Antibody variants against toxin RelG

The target is toxin RelG from Actinomycetes: MTWDVRFSDAALRGLDRLPVRIAQAVIEFITRTLPENPLRMSKPLQRDFEGLRSARRGDYRVFFSLNEEAGTLLVVRIAHRRDAYRPPAPTA

The starting antibody Fv, with its heavy chain (HC) and light chain (LC) each numbered sequentially: VH: QITLKESGPTLVKPTQTLTLTCTFSGFSLSTDDVSLSWIRQPPGKALEWLASIYDDDDIVYNPSLKSRLTVTKDTSKNQVVLTMTNMDPVDTATYYCARLRAYSFDYWGQGTLVTVSS VL: DIQMTQSPSSLSTSVGDRVTITCRASQDVLNMLAWYQQKPGKAPKLLIYDASKLQSGVASRFSGSGSGTDFTFTISSLQPEDVATYFCQQAFISRITFGQGTKLEIK

Co-folded model of the target and the binder:
Amino acid sequence: MTWDVRFSDAALRGLDRLPVRIAQAVIEFITRTLPENPLRMSKPLQRDFEGLRSARRGDYRVFFSLNEEAGTLLVVRIAHRRDAYRPPAPTA
Amino acid sequence: QITLKESGPTLVKPTQTLTLTCTFSGFSLSTDDVSLSWIRQPPGKALEWLASIYDDDDIVYNPSLKSRLTVTKDTSKNQVVLTMTNMDPVDTATYYCARLRAYSFDYWGQGTLVTVSS
Amino acid sequence: DIQMTQSPSSLSTSVGDRVTITCRASQDVLNMLAWYQQKPGKAPKLLIYDASKLQSGVASRFSGSGSGTDFTFTISSLQPEDVATYFCQQAFISRITFGQGTKLEIK
């Protein structure tokens, strides 16, 4: 089973703010590792972030949603763990 | 029906400030997952992206032009405004506003040619 | 910045011929590449998005393929109305950049 990985505009802007080395590592994680088993490699978020899941790569967090009908893994936030949970919740 | 239209002056003198308005309809910058971008094309040359404004009011500028550009929006009027300072003859181009959705520009205005000459 | 290099810069061919245009990105852009048609005096028109997906209302003779850094745009059977400039565009983790374009003419 292969998930079609997509990024929201906000997630892409988040990547662009990271150091190049970190952004490259996070992209590889999102495109090669995470899609292999996104449910096991992440945890569901709650409250303001309900409907999203969080995966981690080092000190960074990847917030995403899954659309099982479309087979799409949509990344909605990429940020350092200290910033990732700040309101408001990201939208697609 | 989605539309975008650029308006503003067609002739500007060197050093003056250009102000262009994009008026759009058929979609919402506040509730749809889209952004609006300004793009220019010098005669016979490649397109150059200038800036994008998103539904969360974040604005991203082309770094090579950032010091000269300002983008604002008025969602109540469905307008986005581009201001570009210190115009020079090399800035002569057709200026477009376009909708960015899913990494691609799916709707474009007709464009407006802005000539910068003394 | 991600540089987009198109080839050829111009092409002249006959109605009914297969047309192939390539675009090379200086860095991996995954499948986040689009193809546009632009006729003289007109705004660009989106033809292909996500490297290979046909935009709604676009004729099926247009197609795209590729991923990563190497992309191909194809017109399966050239029609007279396809005379235009074609260019690629990426919007991955850098500022948005466009190819320089390929001018397509009919012999």

All structures and binding outcomes here are computed predictions, not measurements.

Mutant 1. LC Phe92→His ranks far lower than the starting design, which serves as the baseline. In CDR-L3, Phe92 lies against a hydrophobic patch formed by target Phe7, Leu12 and Ile27. Histidine keeps a flat ring but is smaller and more polar, so it is probably a poor partner for that patch. The mutant has no reliable pose to confirm this.

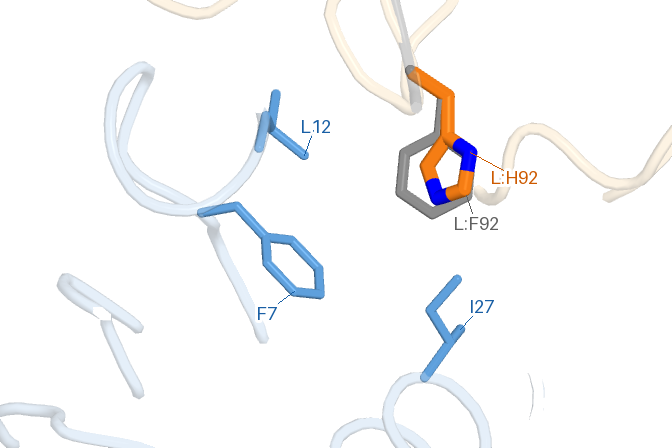
LC Phe92→His laid onto the baseline pose, with the old side chain in gray, the new one in orange, and target Phe7, Leu12 and Ile27 in blue. Here and below, any dashes link polar atoms that lie close in one sampled model; the text follows the consensus of the predictions, so the two can differ.

Mutant 2. HC Tyr54→Pro gives a predicted loss. This CDR-H2 tyrosine rests on target Asp9 and Arg13, one helical turn apart. Proline lacks the broad ring and restricts the loop's backbone, and either could be the cause, since the new complex cannot be placed with confidence.

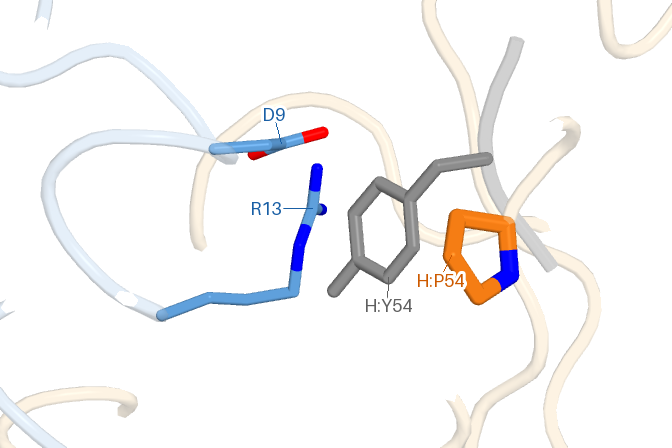
HC Tyr54→Pro beside target Asp9 and Arg13.

Mutant 3. HC Tyr103→Ile brings a large predicted loss. From CDR-H3, Tyr103 presses against target Arg6, Phe7 and Leu12 and hydrogen-bonds to the Phe7 backbone. No dependable pose emerges for isoleucine, whose short, branched side chain cannot make that bond and presumably covers less of the surface.

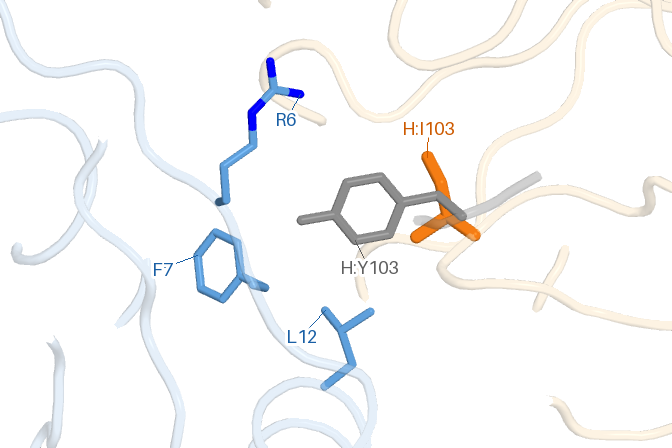
HC Tyr103→Ile with target Arg6, Phe7 and Leu12.

Mutant 4. HC Asp33→Ile ranks higher and becomes the baseline. Before and after the swap, this CDR-H1 position contacts Ala92, the last residue of the target chain. The partner is unchanged, so the gain plausibly comes from chemistry: a nonpolar side chain suits alanine better than a carboxylate, which is costly to shield from water.

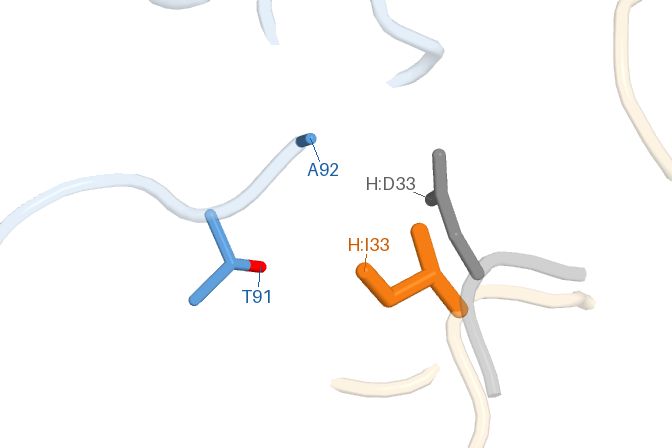
HC Asp33→Ile next to target Thr91 and Ala92.

Mutant 5. HC Ser35→Lys / HC Asp56→Trp / LC Met32→Val / LC Ser94→Tyr ranks lower, and the antibody adopts a different pose. In CDR-H1, Lys35 forms a salt bridge with target Asp16, where serine only grazes target Asp9. In CDR-H2, Trp56 gives up the aspartate's salt bridge to target Arg13 and merely brushes target Arg17.

LC position 32, in CDR-L1, moves from target Phe7 to Leu12. In CDR-L3, Tyr94 lies against target Val20 and Gln24, replacing the serine's side-chain and backbone hydrogen bonds to target Asp16. The new contacts apparently fail to repay the lost polar ones, though no single swap can be blamed.

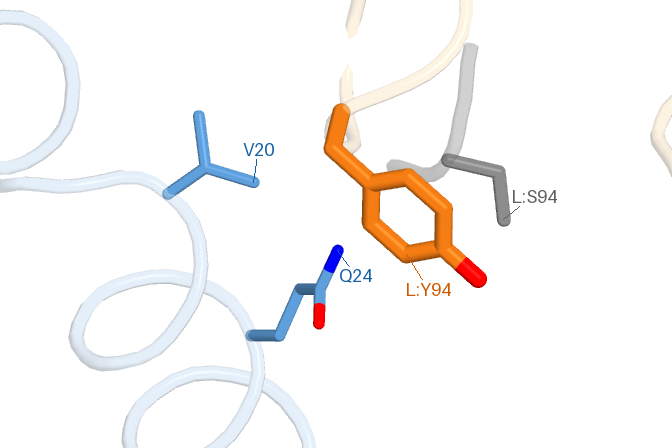
LC Ser94→Tyr near target Val20 and Gln24, with the old binder laid onto the new pose.

Mutant 6. HC Ile33→Met / HC Val60→Tyr / HC Leu100→Asn / LC Asp50→Phe produces a large predicted loss. In the baseline, HC Ile33 meets target Ala92, Val60 of CDR-H2 leans on target Arg13, and Leu100 of CDR-H3 just reaches target Asp9. Asp50 of CDR-L2 forms a salt bridge with target Arg6, which phenylalanine cannot do. Losing that pair or crowding target Arg13 could each hurt, but the pose is uncertain and the effects cannot be separated.

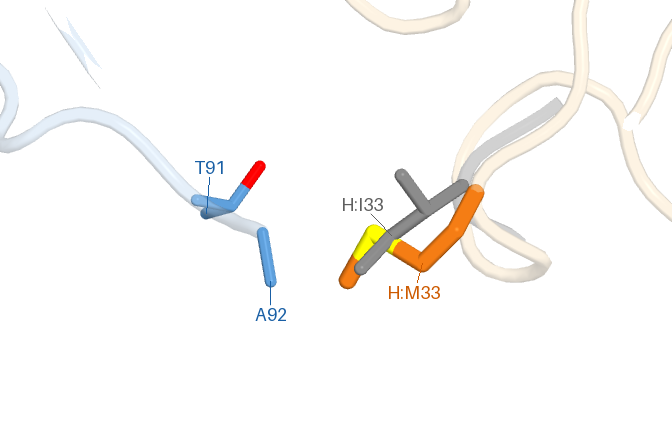
HC Ile33→Met overlaid on the baseline pose, near target Thr91 and Ala92.

Mutant 7. LC Ile93→Ser ranks far lower. This CDR-L3 isoleucine makes only glancing contact with target Asp16, yet the serine mutant has no trustworthy pose. The contacts do not explain so large a loss on this baseline.

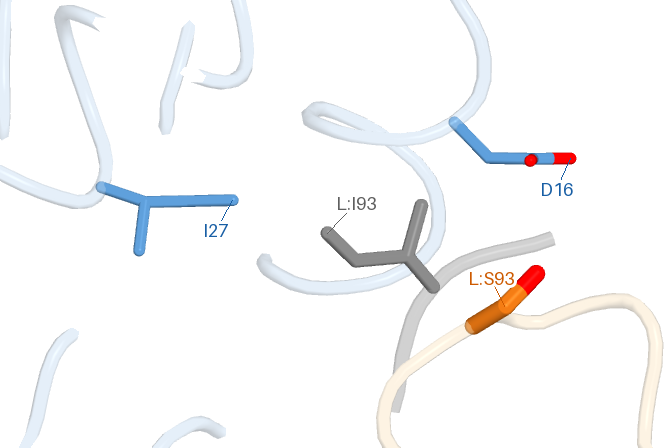
LC Ile93→Ser laid onto the baseline pose, with target Asp16 and Ile27.

Mutant 8. With LC Phe92→Leu, the predicted loss is large. In the current baseline, the phenylalanine touches target Phe7, Leu12, Leu15 and Ile27. Leucine is also hydrophobic but smaller, and with the rest of the binder as it stands, it may cover too little of the patch. Its own contacts cannot be assigned reliably.

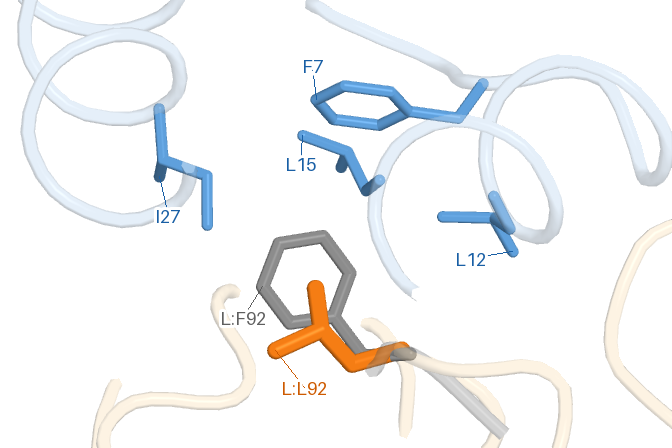
LC Phe92→Leu on the baseline pose, among target Phe7, Leu12, Leu15 and Ile27.

Mutant 9. LC Ala91→Trp ranks far below the baseline. The small CDR-L3 alanine lightly touches target Leu12, and the tryptophan mutant finds no convincing pose. A faint contact does not imply spare room, and the bulky indole probably crowds either the target helix or the neighboring binder loops.

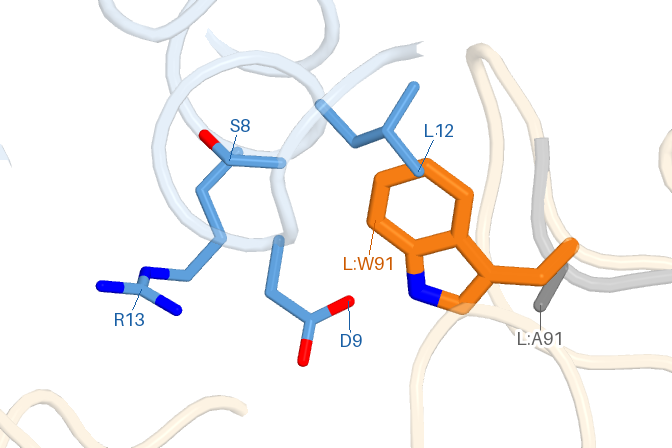
LC Ala91→Trp superimposed on the baseline pose, with target Ser8, Asp9, Leu12 and Arg13.

Mutant 10. HC Tyr103→Phe results in a large predicted loss. The swap keeps the ring that sits against target Arg6, Phe7 and Leu12 and removes only the hydroxyl. That points to the hydrogen bond with the target Phe7 backbone as an important anchor, and fits the loss with isoleucine. It remains an inference, as the mutant's placement is uncertain.

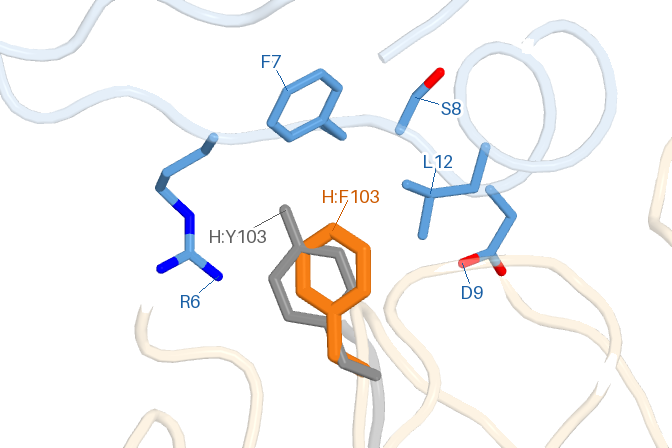
HC Tyr103→Phe laid onto the baseline pose, with target Arg6, Phe7, Ser8, Asp9 and Leu12.

Mutant 11. HC Ile33→Gln ranks far lower. A flexible polar side chain replaces the nonpolar one on target Ala92, and no reliable pose remains. Isoleucine now outranks both aspartate and glutamine here, which suggests a preference for a compact hydrophobic residue, although so small a contact hardly explains the size of the drop.

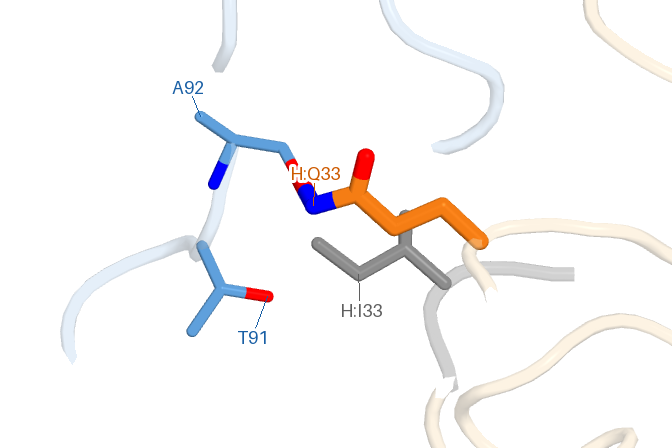
HC Ile33→Gln beside target Thr91 and Ala92.

Mutant 12. HC Tyr54→Phe / LC Leu33→Phe / LC Ile93→Phe / LC Ser94→Met gives a large predicted loss. HC position 54 loses its hydroxyl beside target Asp9 and Arg13. Bulk is added at LC Leu33, a CDR-L1 residue with no consistent target contact, and at LC Ile93, which skims target Asp16. LC Met94 cannot reproduce the serine's side-chain hydrogen bond to that aspartate. This is one plausible cost, but the swaps come together and leave the pose unresolved.

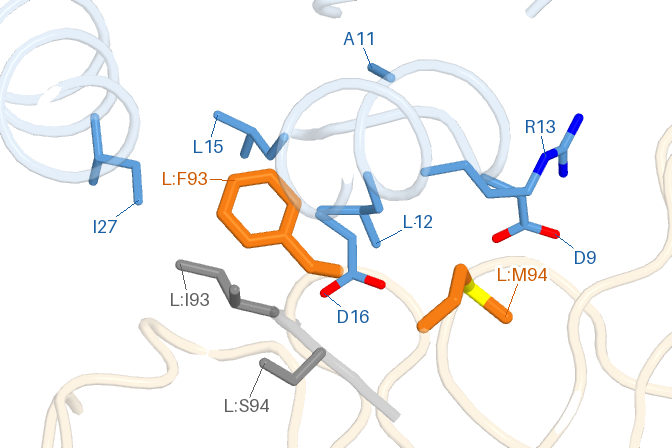
LC Ile93→Phe / LC Ser94→Met on the baseline pose, with target residues including Leu12, Arg13, Leu15, Asp16 and Ile27.

Mutant 13. HC Ala102→Asp / LC Leu30→Glu / LC Phe92→Trp / LC Ile93→Phe ranks far lower. In the baseline, Leu30 of CDR-L1 rests on target Phe7 and Thr31, next to the patch that LC Phe92 covers. Ala102 of CDR-H3 and LC Ile93 only graze target Arg6 and Asp16, respectively. A charge at the edge of the hydrophobic patch and larger rings in CDR-L3 could both be unfavorable, but there is no dependable pose from which to judge.

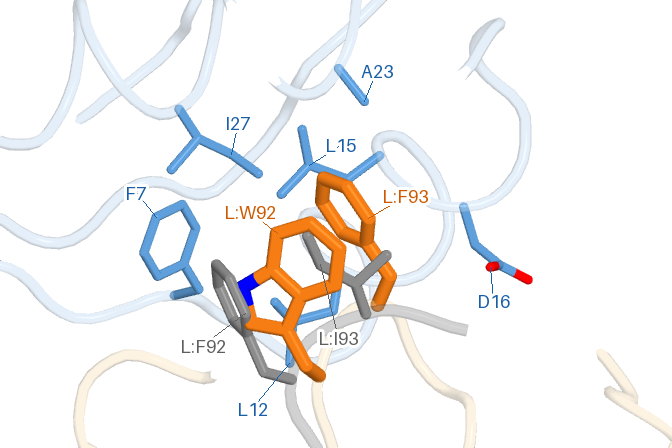
LC Phe92→Trp / LC Ile93→Phe overlaid on the baseline pose, with target Phe7, Leu12, Leu15, Asp16, Ala23 and Ile27.

Mutant 14. HC Leu100→Tyr brings a large predicted gain and joins HC Ile33 in the baseline. Where leucine scarcely reaches target Asp9, tyrosine sits against it. The longer side chain may fill a gap beside the target helix, and its polar tip should tolerate an acidic neighbor better than leucine does. Elsewhere, HC Tyr103 loses its packing against target Leu12, and LC Met32 its packing against target Phe7, so a design can rise even while giving up some contacts.

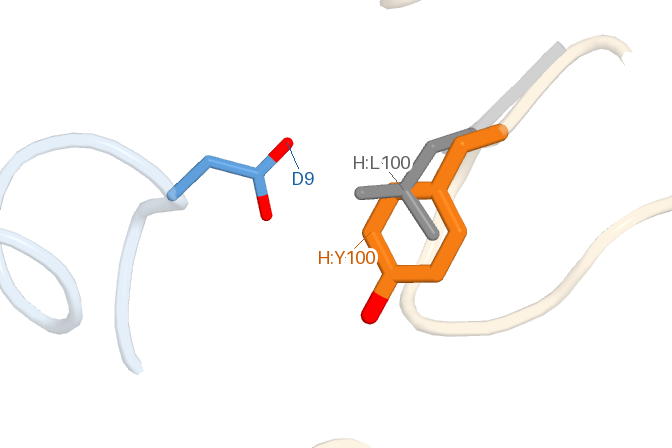
HC Leu100→Tyr with target Asp9.

Mutant 15. LC Ile93→Ser, now on the HC Tyr100 baseline, ranks about level and is not carried forward. Serine turns a marginal contact with target Asp16 into a hydrogen bond, and LC Ser94 gains packing against target Arg13. The same swap is a large loss in mutant 7, and the two backgrounds differ only at HC position 100. Tyr100 may steady the complex enough for CDR-L3 to tolerate the change.

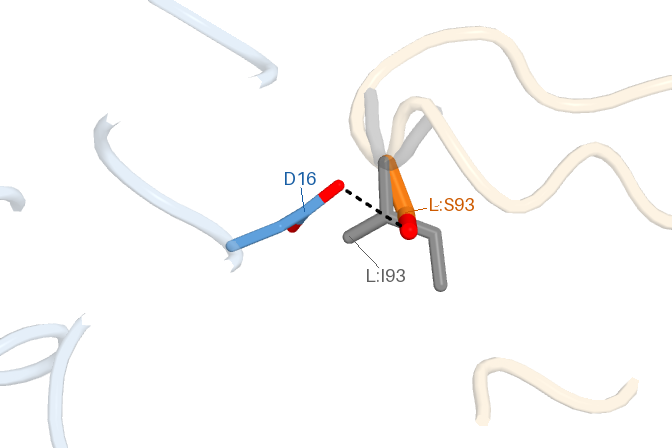
LC Ile93→Ser beside target Asp16.

Mutant 16. HC Asp56→Val / HC Val60→Asp / LC Ser94→Arg / LC Arg95→His shows a large predicted loss. Around target Arg13, the HC swaps remove the salt-bridging Asp56 and put a charge where Val60 provides nonpolar contact. Around target Asp16, the LC swaps replace the hydrogen-bonding Ser94 and its lightly touching CDR-L3 neighbor Arg95. Each target residue is still offered an opposite charge, yet no reliable pose results. Placement probably matters as much as charge, though no swap is tested alone.

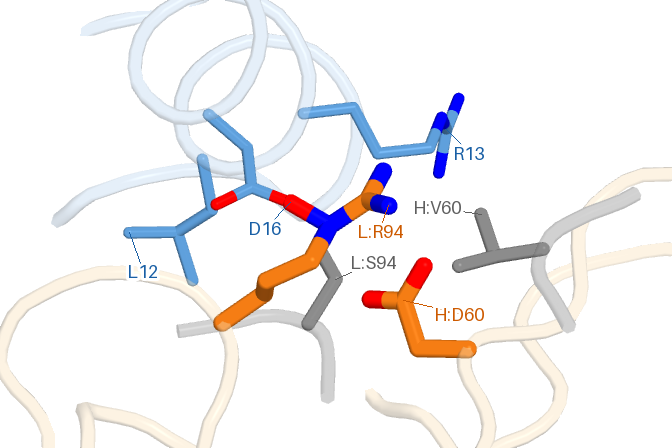
LC Ser94→Arg / HC Val60→Asp with target Leu12, Arg13 and Asp16.

Mutant 17. HC Tyr103→Arg ranks far lower. Tyrosine lies against target Arg6 and Phe7 and bonds to the Phe7 backbone, whereas arginine only brushes target Phe7 and Asp9. The effects spread: LC Asp50 loses its salt bridge to target Arg6, LC Leu30 its packing on target Thr31, and LC Phe92 its packing on target Phe7. LC Met32 regains target Phe7 and LC Arg95 forms a salt bridge with target Asp16, but these do not compensate. As with isoleucine and phenylalanine, the missing backbone bond is a likely cause, perhaps compounded by a positive charge near target Arg6.

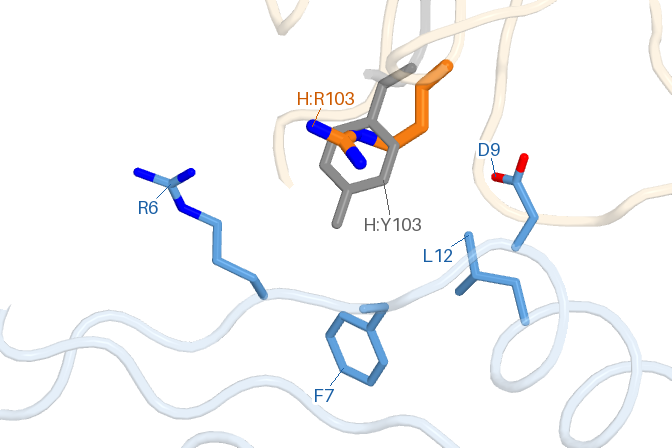
HC Tyr103→Arg with target Arg6, Phe7, Asp9 and Leu12.

Mutant 18. HC Asp32→Ile / LC Ala91→Gly / LC Phe92→Leu / LC Ile93→Ser ranks higher, and all four swaps enter the baseline. HC position 32, in CDR-H1, has no stable target contact before or after, and LC Gly91 touches target Leu12 as lightly as alanine does. LC Leu92 keeps target Ile27 but gives up Phe7 and Leu12, while LC Ser93 hydrogen-bonds to target Asp16.

Around them, HC Tyr103 regains target Leu12, LC Leu30 reaches target Ile27, and LC Met32 shifts from target Leu12 to Phe7. HC Asp58, in CDR-H2, loses its salt bridge to target Arg17. Neighbors thus seem to take over the surface that LC Phe92 vacates, which may be why leucine is accepted here despite its large loss in mutant 8. The gain belongs to the combination and cannot be assigned to one swap.

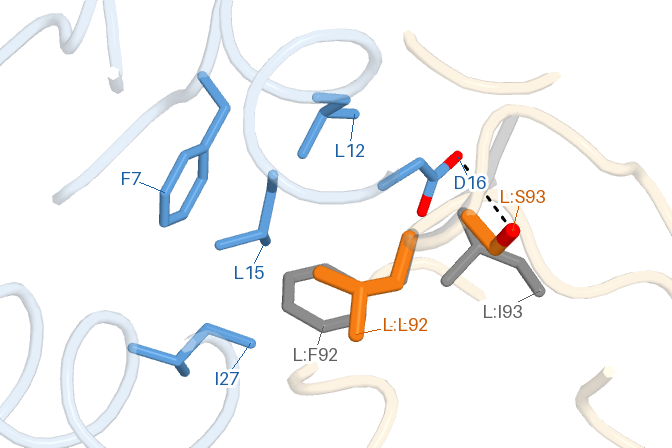
LC Phe92→Leu / LC Ile93→Ser with target Phe7, Leu12, Leu15, Asp16 and Ile27.

The best design overall is mutant 18, which ranks far higher than the start and has a confidently predicted interface. It carries HC Asp32→Ile / HC Asp33→Ile / HC Leu100→Tyr / LC Ala91→Gly / LC Phe92→Leu / LC Ile93→Ser.

Its sequence: VH: QITLKESGPTLVKPTQTLTLTCTFSGFSLSTIIVSLSWIRQPPGKALEWLASIYDDDDIVYNPSLKSRLTVTKDTSKNQVVLTMTNMDPVDTATYYCARYRAYSFDYWGQGTLVTVSS VL: DIQMTQSPSSLSTSVGDRVTITCRASQDVLNMLAWYQQKPGKAPKLLIYDASKLQSGVASRFSGSGSGTDFTFTISSLQPEDVATYFCQQGLSSRITFGQGTKLEIK

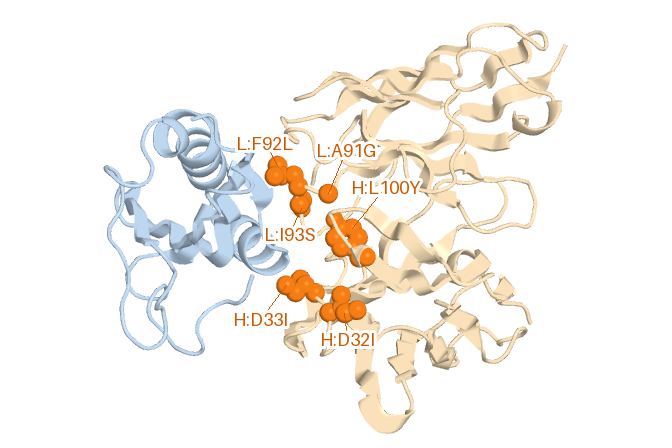
The whole final complex, with the target in pale blue, the binder in pale orange, and side chains that differ from the start as orange spheres.

Against RelG, the predictions favor a binder that covers the hydrophobic patch of target Phe7, Leu12 and Ile27 and holds the Phe7 backbone with a hydrogen bond. Tyrosine at HC 103 supplies that bond, and every replacement tried ranks far lower. Nonpolar side chains at LC 30, 32 and 92 complete the cover. The single swaps with predicted gains are tyrosine at HC 100, although its packing on target Asp9 is not among the final design's main contacts, and isoleucine at HC 33, against target Ala92.

Around the patch, the favored design meets the target's charged residues with well-placed partners. Target Arg13 takes salt bridges from HC Asp56 and Asp58 and packing from HC Tyr54 and Val60. Target Asp16 takes hydrogen bonds from serines at LC 93 and 94, and target Arg6 pairs with LC Asp50, despite the like charge of LC Lys53 nearby. Support for these polar pairings comes mainly from modelled contacts and combined swaps.

The predictions argue against proline at HC 54, aspartate or glutamine at HC 33, tryptophan at LC 91 and histidine at LC 92. Smaller residues in CDR-L3 depend on context: LC Ser93 is tolerated only alongside HC Tyr100, and LC Leu92 only within the full final combination, so they are best kept with those partners.